Student: The target is a DUF2314 domain-containing protein, or possibly one domain of it: MTELPPGFRQIRLELAREKGHPEGARNFGYSFVAPLDESGHIDPALWAKHRDACRVLRFRPDEADESGHLVRRPGGSWAFRYDIHGSDDDEAGYRFGEEKFDVGEYVSIREDEDEIHTFRVVSVESLR

The starting antibody Fv is: VH: EVQLQQSGPELVKPGASVKMSCKASGYTFTKFYMHWVKQKPGQGLEWIGYISPKSGKAKYNEKFKGKATLTSDKSSSTAYMELSSLTSEDSAVYYCARNGSEYYWGQGTLVTVSA VL: DIVMTQSPATLSVTPGDRVSLSCRASQSVFFRIHWYRQKSHESPRLLIKYLSQLESGIPSRFSGSGSGSDFTLSINSVEPEDVGVYYCQNIFDPPYTFGSGTKLEIK

The predicted pose of the binder on its target:
């Protein structure tokens, strides 16, 4: 079995409190694999070497689960690209460039031009 | 209640094609993907692929590209799988399954390929 | 393709036994594993999703555990209705491959 280098984490994000979800939602979020540096930011060099391992799961109540990959956009921001592409439907505009992935931090993710949600980092688990 | 009702058994000859259906009810058809799974008699499960009814796009296990074609019809809430150029290796039960927050399986469609 | 290896192939038990069914992936799949039971002449039924989440309507005697590439389905106290074939499935990366199954029998 091939193991990933140190630094790879499984990161879970759950919807923070917002209108319509006054206590947030545990079944509305993302779980993904990414290499993190010591500061909790995504390591682009390790990501580039291990892109296939950086899978994302998008989960929503009452919708299909979506699977895809963490991708890097020109300009250094990050996005999720799902296995079933409408090529114009990449979740571009998600920005993780300066986000710190530590438990309790918040990140904002844009699903389209008009839908931005804030998520809380609920777990960051290392691969042994 | 969510139900996936599959079409009845098929007895077909080698070289022919067969198209089976999976009619969905009890949920919004376009919000979930439909997966298809093969099970040869007395054997394990093989993942074929899935389709998004919303976009009509499908993804396939490479093993089944050229063998299986997945389609759907939003107006009837029905997913379809067509198998082409049938051989005895295609004799199996074929399941549709909806993934998501809860998982549901159809009852299966038996395909028997016999000379 | 990710290969899912299940063991043992067959497990014969007495009602009330605690049993463990093993599934090993050829690479890490993290938490992205499902478990199914298929009774004779029936469709598969999801028992555990995403490593350890019990599907609605499944008795609490079923549980899933493991990490990375090495996974276990446990049945706390086997009942006669638990007879069937148990499959694990990779849901990390397509193709979403199944294991070969473990057949659970009552002595």
């Amino acid at each position: 079995m091939t193991e990933l280098p140190p630094g790879f984490r499984q990161i879970r994000l759950e919807l923070a409190r917002e209108k319509g979800h006054p206590e947030g939602a545990r079944n509305f979020g993302y779980s993904f694999v990414a290499p993190l540096d010591e500061s909790g930011h995504i390591d682009p060099a390790l990501w580039a070497k291990h892109r296939d391992a950086c899978r994302v799961l998008r989960f929503r109540p009452d919708e299909a689960d979506e699977s895809g990959h963490l991708v890097r956009r020109p300009g250094g921001s990050w996005a999720f690209r799902y296995d079933i592409h409408g090529s114009d439907d990449d979740e571009a505009g998600y920005r993780f460039g300066e986000e710190k992935f530590d438990v309790g931090e918040y990140v904002s993710i844009r699903e389209d031009e008009d839908e931005i949600h804030t998520f809380r980092v609920v777990s960051v688990e290392s691969l042994r | 209640e969510v139900q996936l009702q599959q079409s009845g058994p098929e007895l077909v000859k080698p070289g022919a094609s067969v198209k089976m259906s999976c009619k969905a009810s009890g949920y919004t058809f376009t919000k979930f993907y439909m997966h298809w799974v093969k099970q040869k008699p007395g054997q394990g499960l093989e993942w074929i692929g899935y389709i998004s009814p919303k976009s009509g796009k499908a993804k396939y296990n490479e093993k089944f590209k050229g063998k299986a074609t997945l389609t759907s019809d939003k107006s009837s809430s029905t997913a379809y799988m067509e198998l082409s150029s049938l051989t005895s290796e295609d004799s199996a039960v074929y399941y549709c399954a909806r993934n998501g927050s809860e998982y549901y399986w159809g009852q299966g469609t038996l395909v028997t390929v016999s000379a | 393709d990710i290969v899912m290896t299940q063991s043992p192939a067959t497990l014969s038990v007495t009602p009330g036994d605690r049993v463990s069914l093993s599934c090993r992936a050829s690479q890490s799949v993290f938490f992205r594993i499902h478990w199914y039971r298929q009774k004779s002449h029936e469709s598969p039924r999801l028992l555990i999703k995403y490593l350890s989440q019990l599907e609605s309507g499944i008795p609490s005697r079923f549980s899933g555990s493991g990490s990375g590439s090495d996974f276990t389905l446990s049945i706390n106290s086997v009942e006669p209705e638990d007879v069937g074939v148990y499959y694990c499935q990779n849901i990390f990366d397509p193709p979403y491959t199944f294991g070969s199954g473990t057949k659970l029998e009552i002595k």

Where do they meet?

Tutor: Across target strands carrying Q10, V33, R55 and L57, helical residues such as A53 and I84, and nearby loops. Numbering runs sequentially along each chain; antibody residues are marked heavy or light, and the rest are the target's. All structures and outcomes here are computed by a prediction model, with no binding ever measured.

Student: What does heavy F32→D do, in CDR-H1?

Tutor: Computed binding goes down sharply. The ring lies against D62, E63 and A64, whereas aspartate only grazes the latter pair, and heavy K59 loses its hydrogen bond to D83. In this pose, trading a ring for negative charge beside an acidic loop probably costs too much.

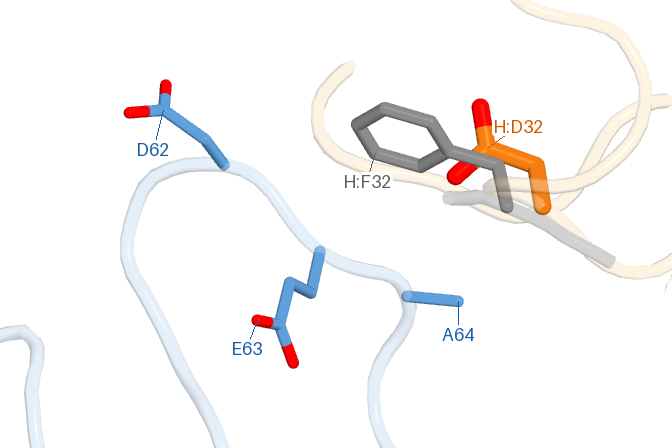
Heavy F32→D beside D62, E63 and A64, with the old side chain gray, the new orange and the target blue. Each close-up shows one of several predicted models, with close polar atoms joined by dashes; a bond that most other predictions lack is treated as absent in the text.

Student: And light F31→L, in CDR-L1?

Tutor: Predicted binding is about the same. Leucine keeps Q10 but loses L57. Meanwhile light R32 swaps a hydrogen bond with S67 for one with the S31 backbone and leaves the like-charged R55, which may compensate. The starting design remains the incumbent.

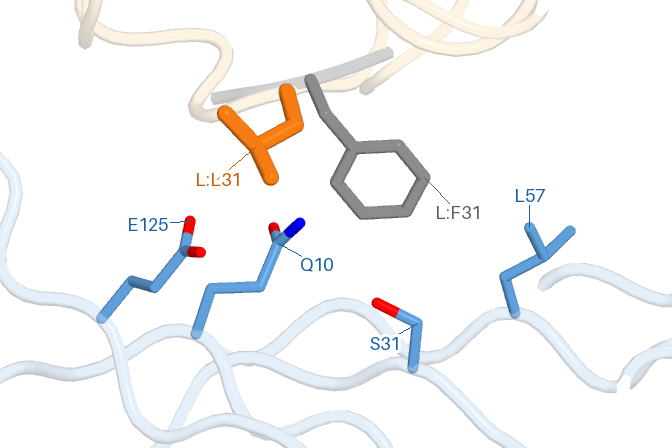
Light F31→L with Q10, S31, L57 and E125.

Student: Light D93→T, in CDR-L3?

Tutor: Computed binding hardly moves, so the incumbent stays. A salt bridge to R55 becomes a simple contact, and light R32 no longer crowds R55's charge. The bridge appears dispensable.

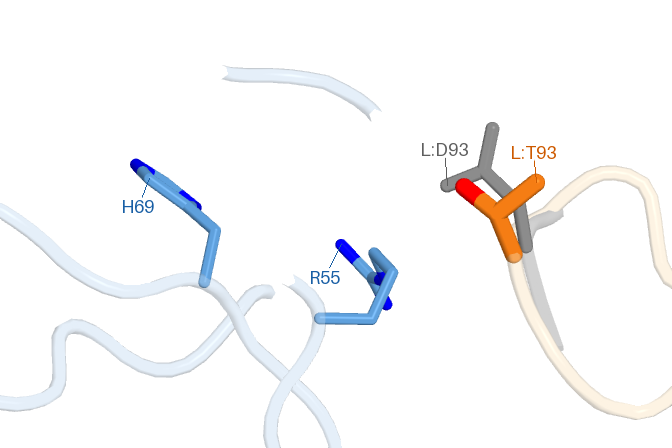
Light D93→T near R55 and H69.

Student: What about heavy F32→Y + heavy Y50→F + light F31→W + light F92→I?

Tutor: This candidate is predicted to bind worse. Heavy Y32 loses A64, and light W31 gives up L57 for S31, F32 and V33. Heavy F50 in CDR-H2 keeps I84, and light I92 in CDR-L3 keeps R55. Light D93 also nears the acidic D83, but no single change can be blamed.

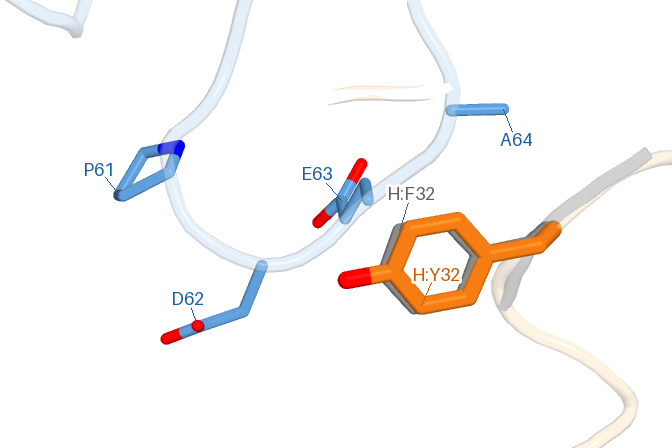
Heavy F32→Y beside P61, D62, E63 and A64.

Student: Heavy Y33→M + light R32→F + light D93→T + light P94→I?

Tutor: It outperforms in silico and becomes the incumbent. In CDR-L1, light F32 lies along R55, V56 and L57, where arginine had hydrogen-bonded to S67 but set positive charge against R55. In CDR-H1, heavy M33 keeps I84 and drops the tyrosine's contacts with A64 and E66. Light T93 and I94 make no lasting contact. Replacing repulsion with a ring is a plausible benefit, though the credit belongs to the group.

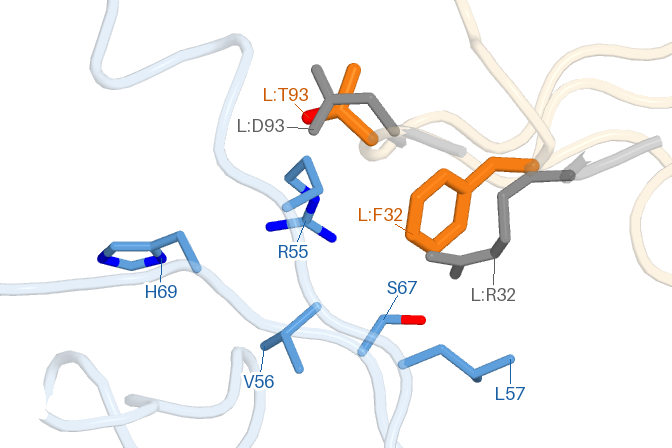
Light R32→F + light D93→T with R55, V56, L57, S67 and H69.

Student: Light S28→L, in CDR-L1?

Tutor: That is predicted to strengthen binding, and it carries forward. Serine just brushes T2, while leucine rests against T2, E3 and L4. The larger nonpolar side chain probably buries more of the target's N-terminal stretch.

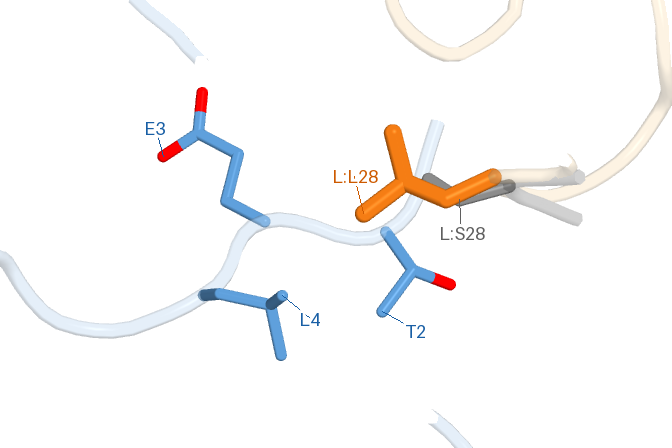
Light S28→L beside T2, E3 and L4.

Student: How does light F31→L fare on this incumbent?

Tutor: It is predicted to bind far more weakly. The ring spans Q10, S31 and L57; leucine reaches only Q10, and light L28 loses T2. The same change was neutral earlier, perhaps because light R32 could then rearrange and compensate.

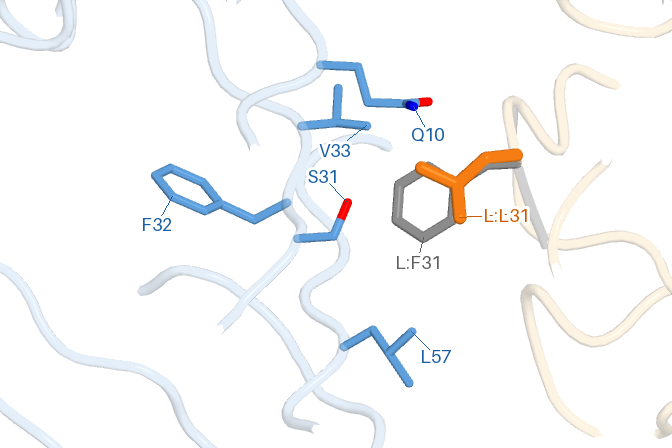
Light F31→L with Q10, S31, F32, V33 and L57.

Student: Heavy K31→N, in CDR-H1?

Tutor: There is no real difference in computed binding, and it isn't kept. The backbone hydrogen bond to A64 survives, needing no particular side chain. Asparagine adds another to the D62 backbone, without evident benefit.

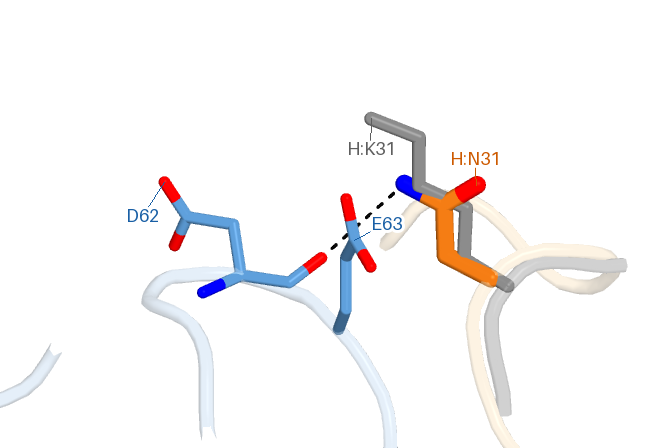
Heavy K31→N near D62 and E63.

Student: Heavy K31→R + heavy F32→L + heavy S52→R + light F92→W?

Tutor: The candidate underperforms badly in silico. The pose shifts, heavy R31 and L32 leave the D62–A64 loop, and heavy R52 in CDR-H2 merely skims H85. Heavy M33 and K59 lose I84. Light W92 still touches R55 but loses A53 and the backbone hydrogen bond. Both chains lose footholds, so the cause can't be isolated.

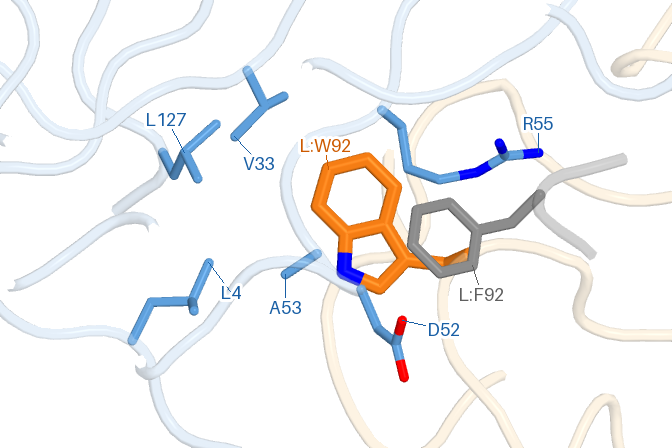
Light F92→W with L4, V33, D52, A53, R55 and L127.

Student: Light L28→F + light F30→S + light Y50→Q + light F92→M?

Tutor: Computed binding goes down. In CDR-L1, light S30 hydrogen-bonds to Q10 but abandons the nonpolar patch of L4, V33, A53 and L127, which light F28 partly covers after leaving T2 and E3. Light Q50 in CDR-L2 trades a hydrogen bond to D65 for bonds to R12 and S31. Light M92 preserves the old contacts, while light F31 loses L57. The new polar contacts apparently don't repay the disturbed packing.

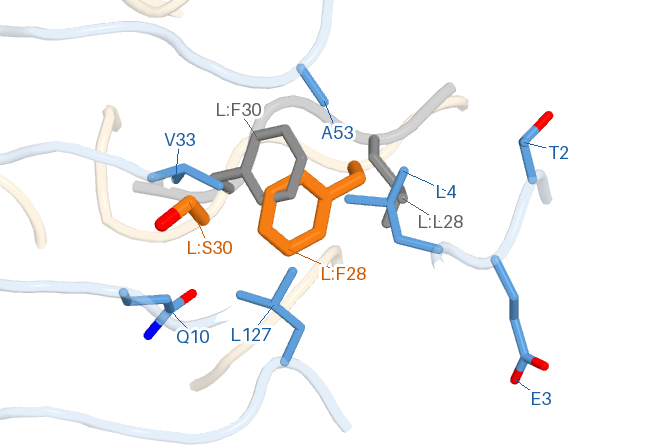
Light F30→S + light L28→F with T2, E3, L4, Q10, V33, A53 and L127.

Student: Light F31→H?

Tutor: It is predicted to weaken binding greatly. Histidine hydrogen-bonds to Q10 and S31 but loses L57, and light L28 slips off T2. Like leucine on this incumbent, it suggests that a nonpolar ring reaching L57 matters here.

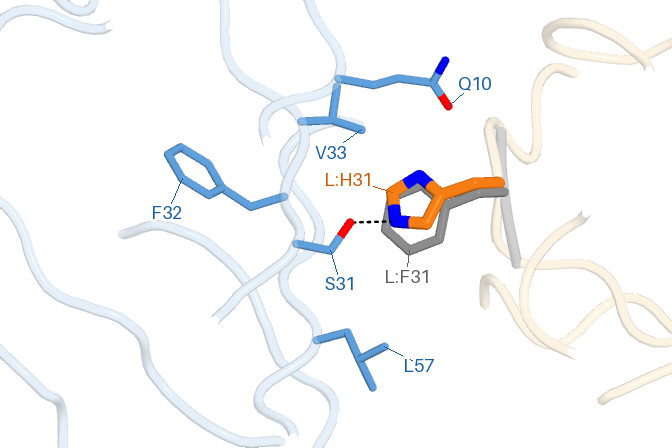
Light F31→H with Q10, S31, F32, V33 and L57.

Student: What does heavy F32→D do on this incumbent?

Tutor: Now it is predicted to bind more tightly, and it takes over as incumbent. The pose shifts: heavy D32 leaves D62, E63 and A64 and only grazes I84. Heavy S52 gains contact with I84 and a hydrogen bond to its backbone, and heavy M33 adds D83. Against that, heavy K31 loses A64, and heavy Y50 and K59 lose I84. The gain seems to come from the new pose, which may be accessible because heavy Y33 no longer ties the chain to E66.

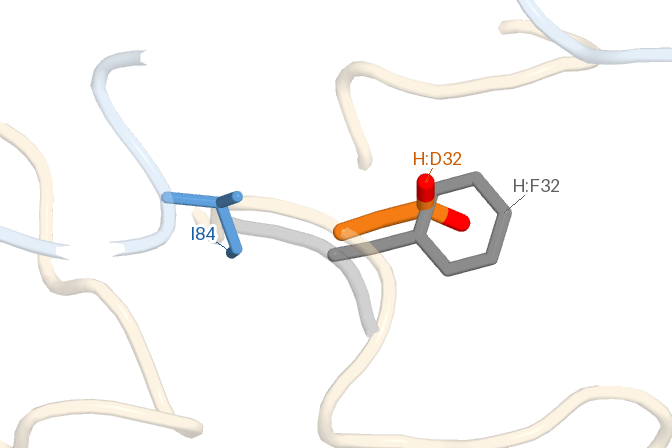
Heavy F32→D near I84, with the old binder laid onto the new pose.

Student: Light F30→E?

Tutor: Computed binding drops steeply. The ring covers L4, Q10, V33 and L127; glutamate retains only V33. Light F92 and T93 lose contacts too, and a new salt bridge from light K49 to D65 doesn't rescue it. Charge probably suits this greasy patch poorly.

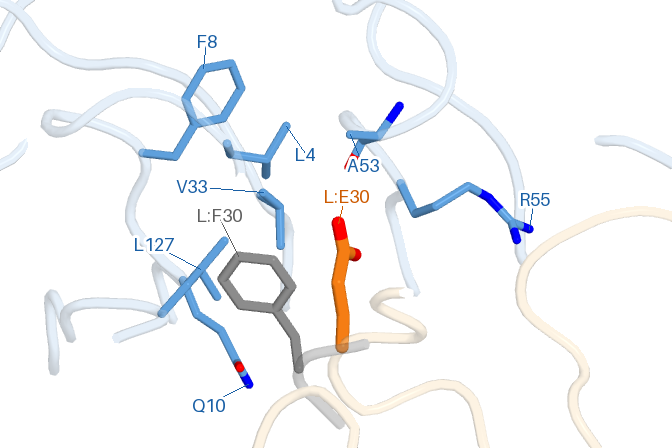
Light F30→E with L4, F8, Q10, V33, A53, R55 and L127.

Student: Light T93→I?

Tutor: The two perform about equally in silico, so threonine stays. Isoleucine keeps D52 and adds A53, but the extra contact seems to count for little.

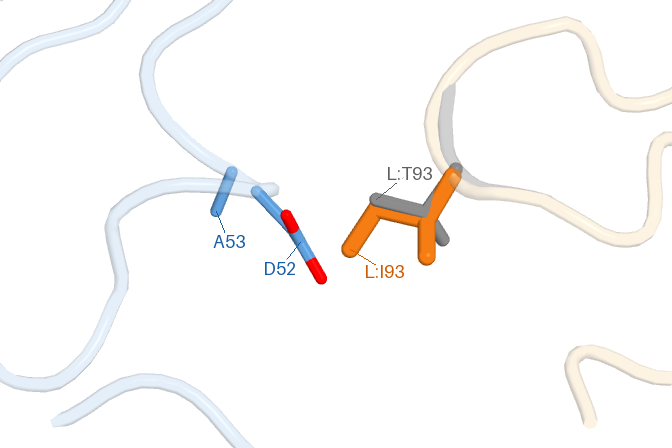
Light T93→I beside D52 and A53.

Student: Light I91→V, in CDR-L3?

Tutor: Predicted binding holds level, and the incumbent stands. Either residue hydrogen-bonds to R55 through its own backbone, which probably explains why a shorter side chain is tolerated.

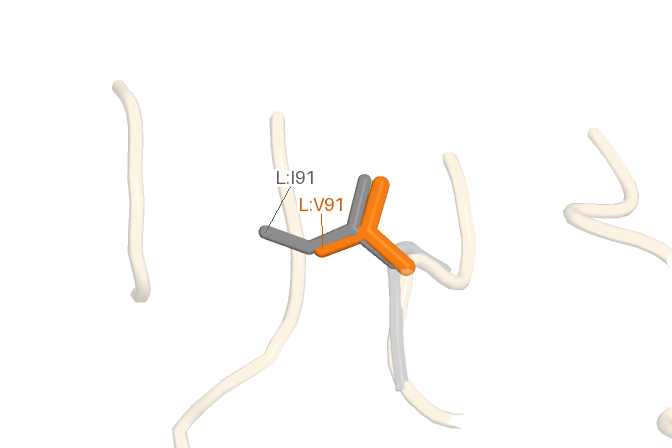
Light I91→V, with no target residue close enough to be drawn.

Student: Which design is best overall?

Tutor: The one with heavy F32→D + heavy Y33→M + light S28→L + light R32→F + light D93→T + light P94→I. It is predicted to bind far better than the start, with a confidently modelled interface.

Its sequence is: VH: EVQLQQSGPELVKPGASVKMSCKASGYTFTKDMMHWVKQKPGQGLEWIGYISPKSGKAKYNEKFKGKATLTSDKSSSTAYMELSSLTSEDSAVYYCARNGSEYYWGQGTLVTVSA VL: DIVMTQSPATLSVTPGDRVSLSCRASQLVFFFIHWYRQKSHESPRLLIKYLSQLESGIPSRFSGSGSGSDFTLSINSVEPEDVGVYYCQNIFTIPYTFGSGTKLEIK

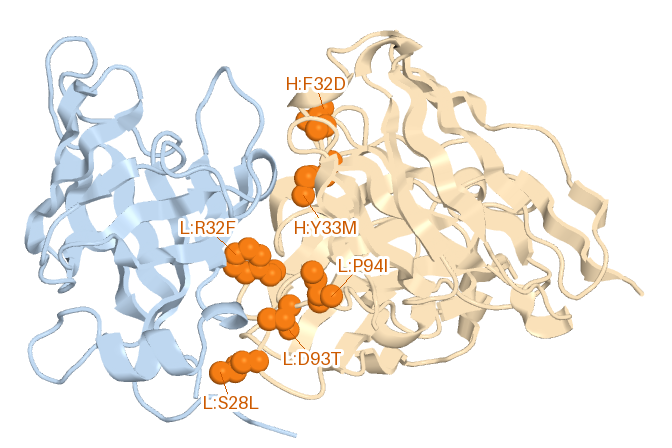
The whole final complex, target pale blue and binder pale orange, with side chains that differ from the start as orange spheres.

Student: So what does this target want?

Tutor: The predictions favor phenylalanines on its strands: light F30 over L4, V33 and L127, light F31 across Q10, S31 and L57, and light F32 along R55 and V56. Light F92 covers V33 and A53, and the backbones of light 91 and 92 hydrogen-bond to R55. Light 28 does better with leucine than serine, though it ends up beside R128.

On the heavy chain, the final model holds I84 with heavy M33 and the small, polar heavy S52, while heavy K54 hydrogen-bonds to H85 and heavy K57 forms a salt bridge with D88. Aspartate at heavy 32 is favored only with the shifted pose. Light 93 is tolerant.

The predictions argue against charge at light 30, leucine or histidine at light 31 in the improved interface, trading nonpolar packing for hydrogen bonds and, less certainly, positive charge next to R55.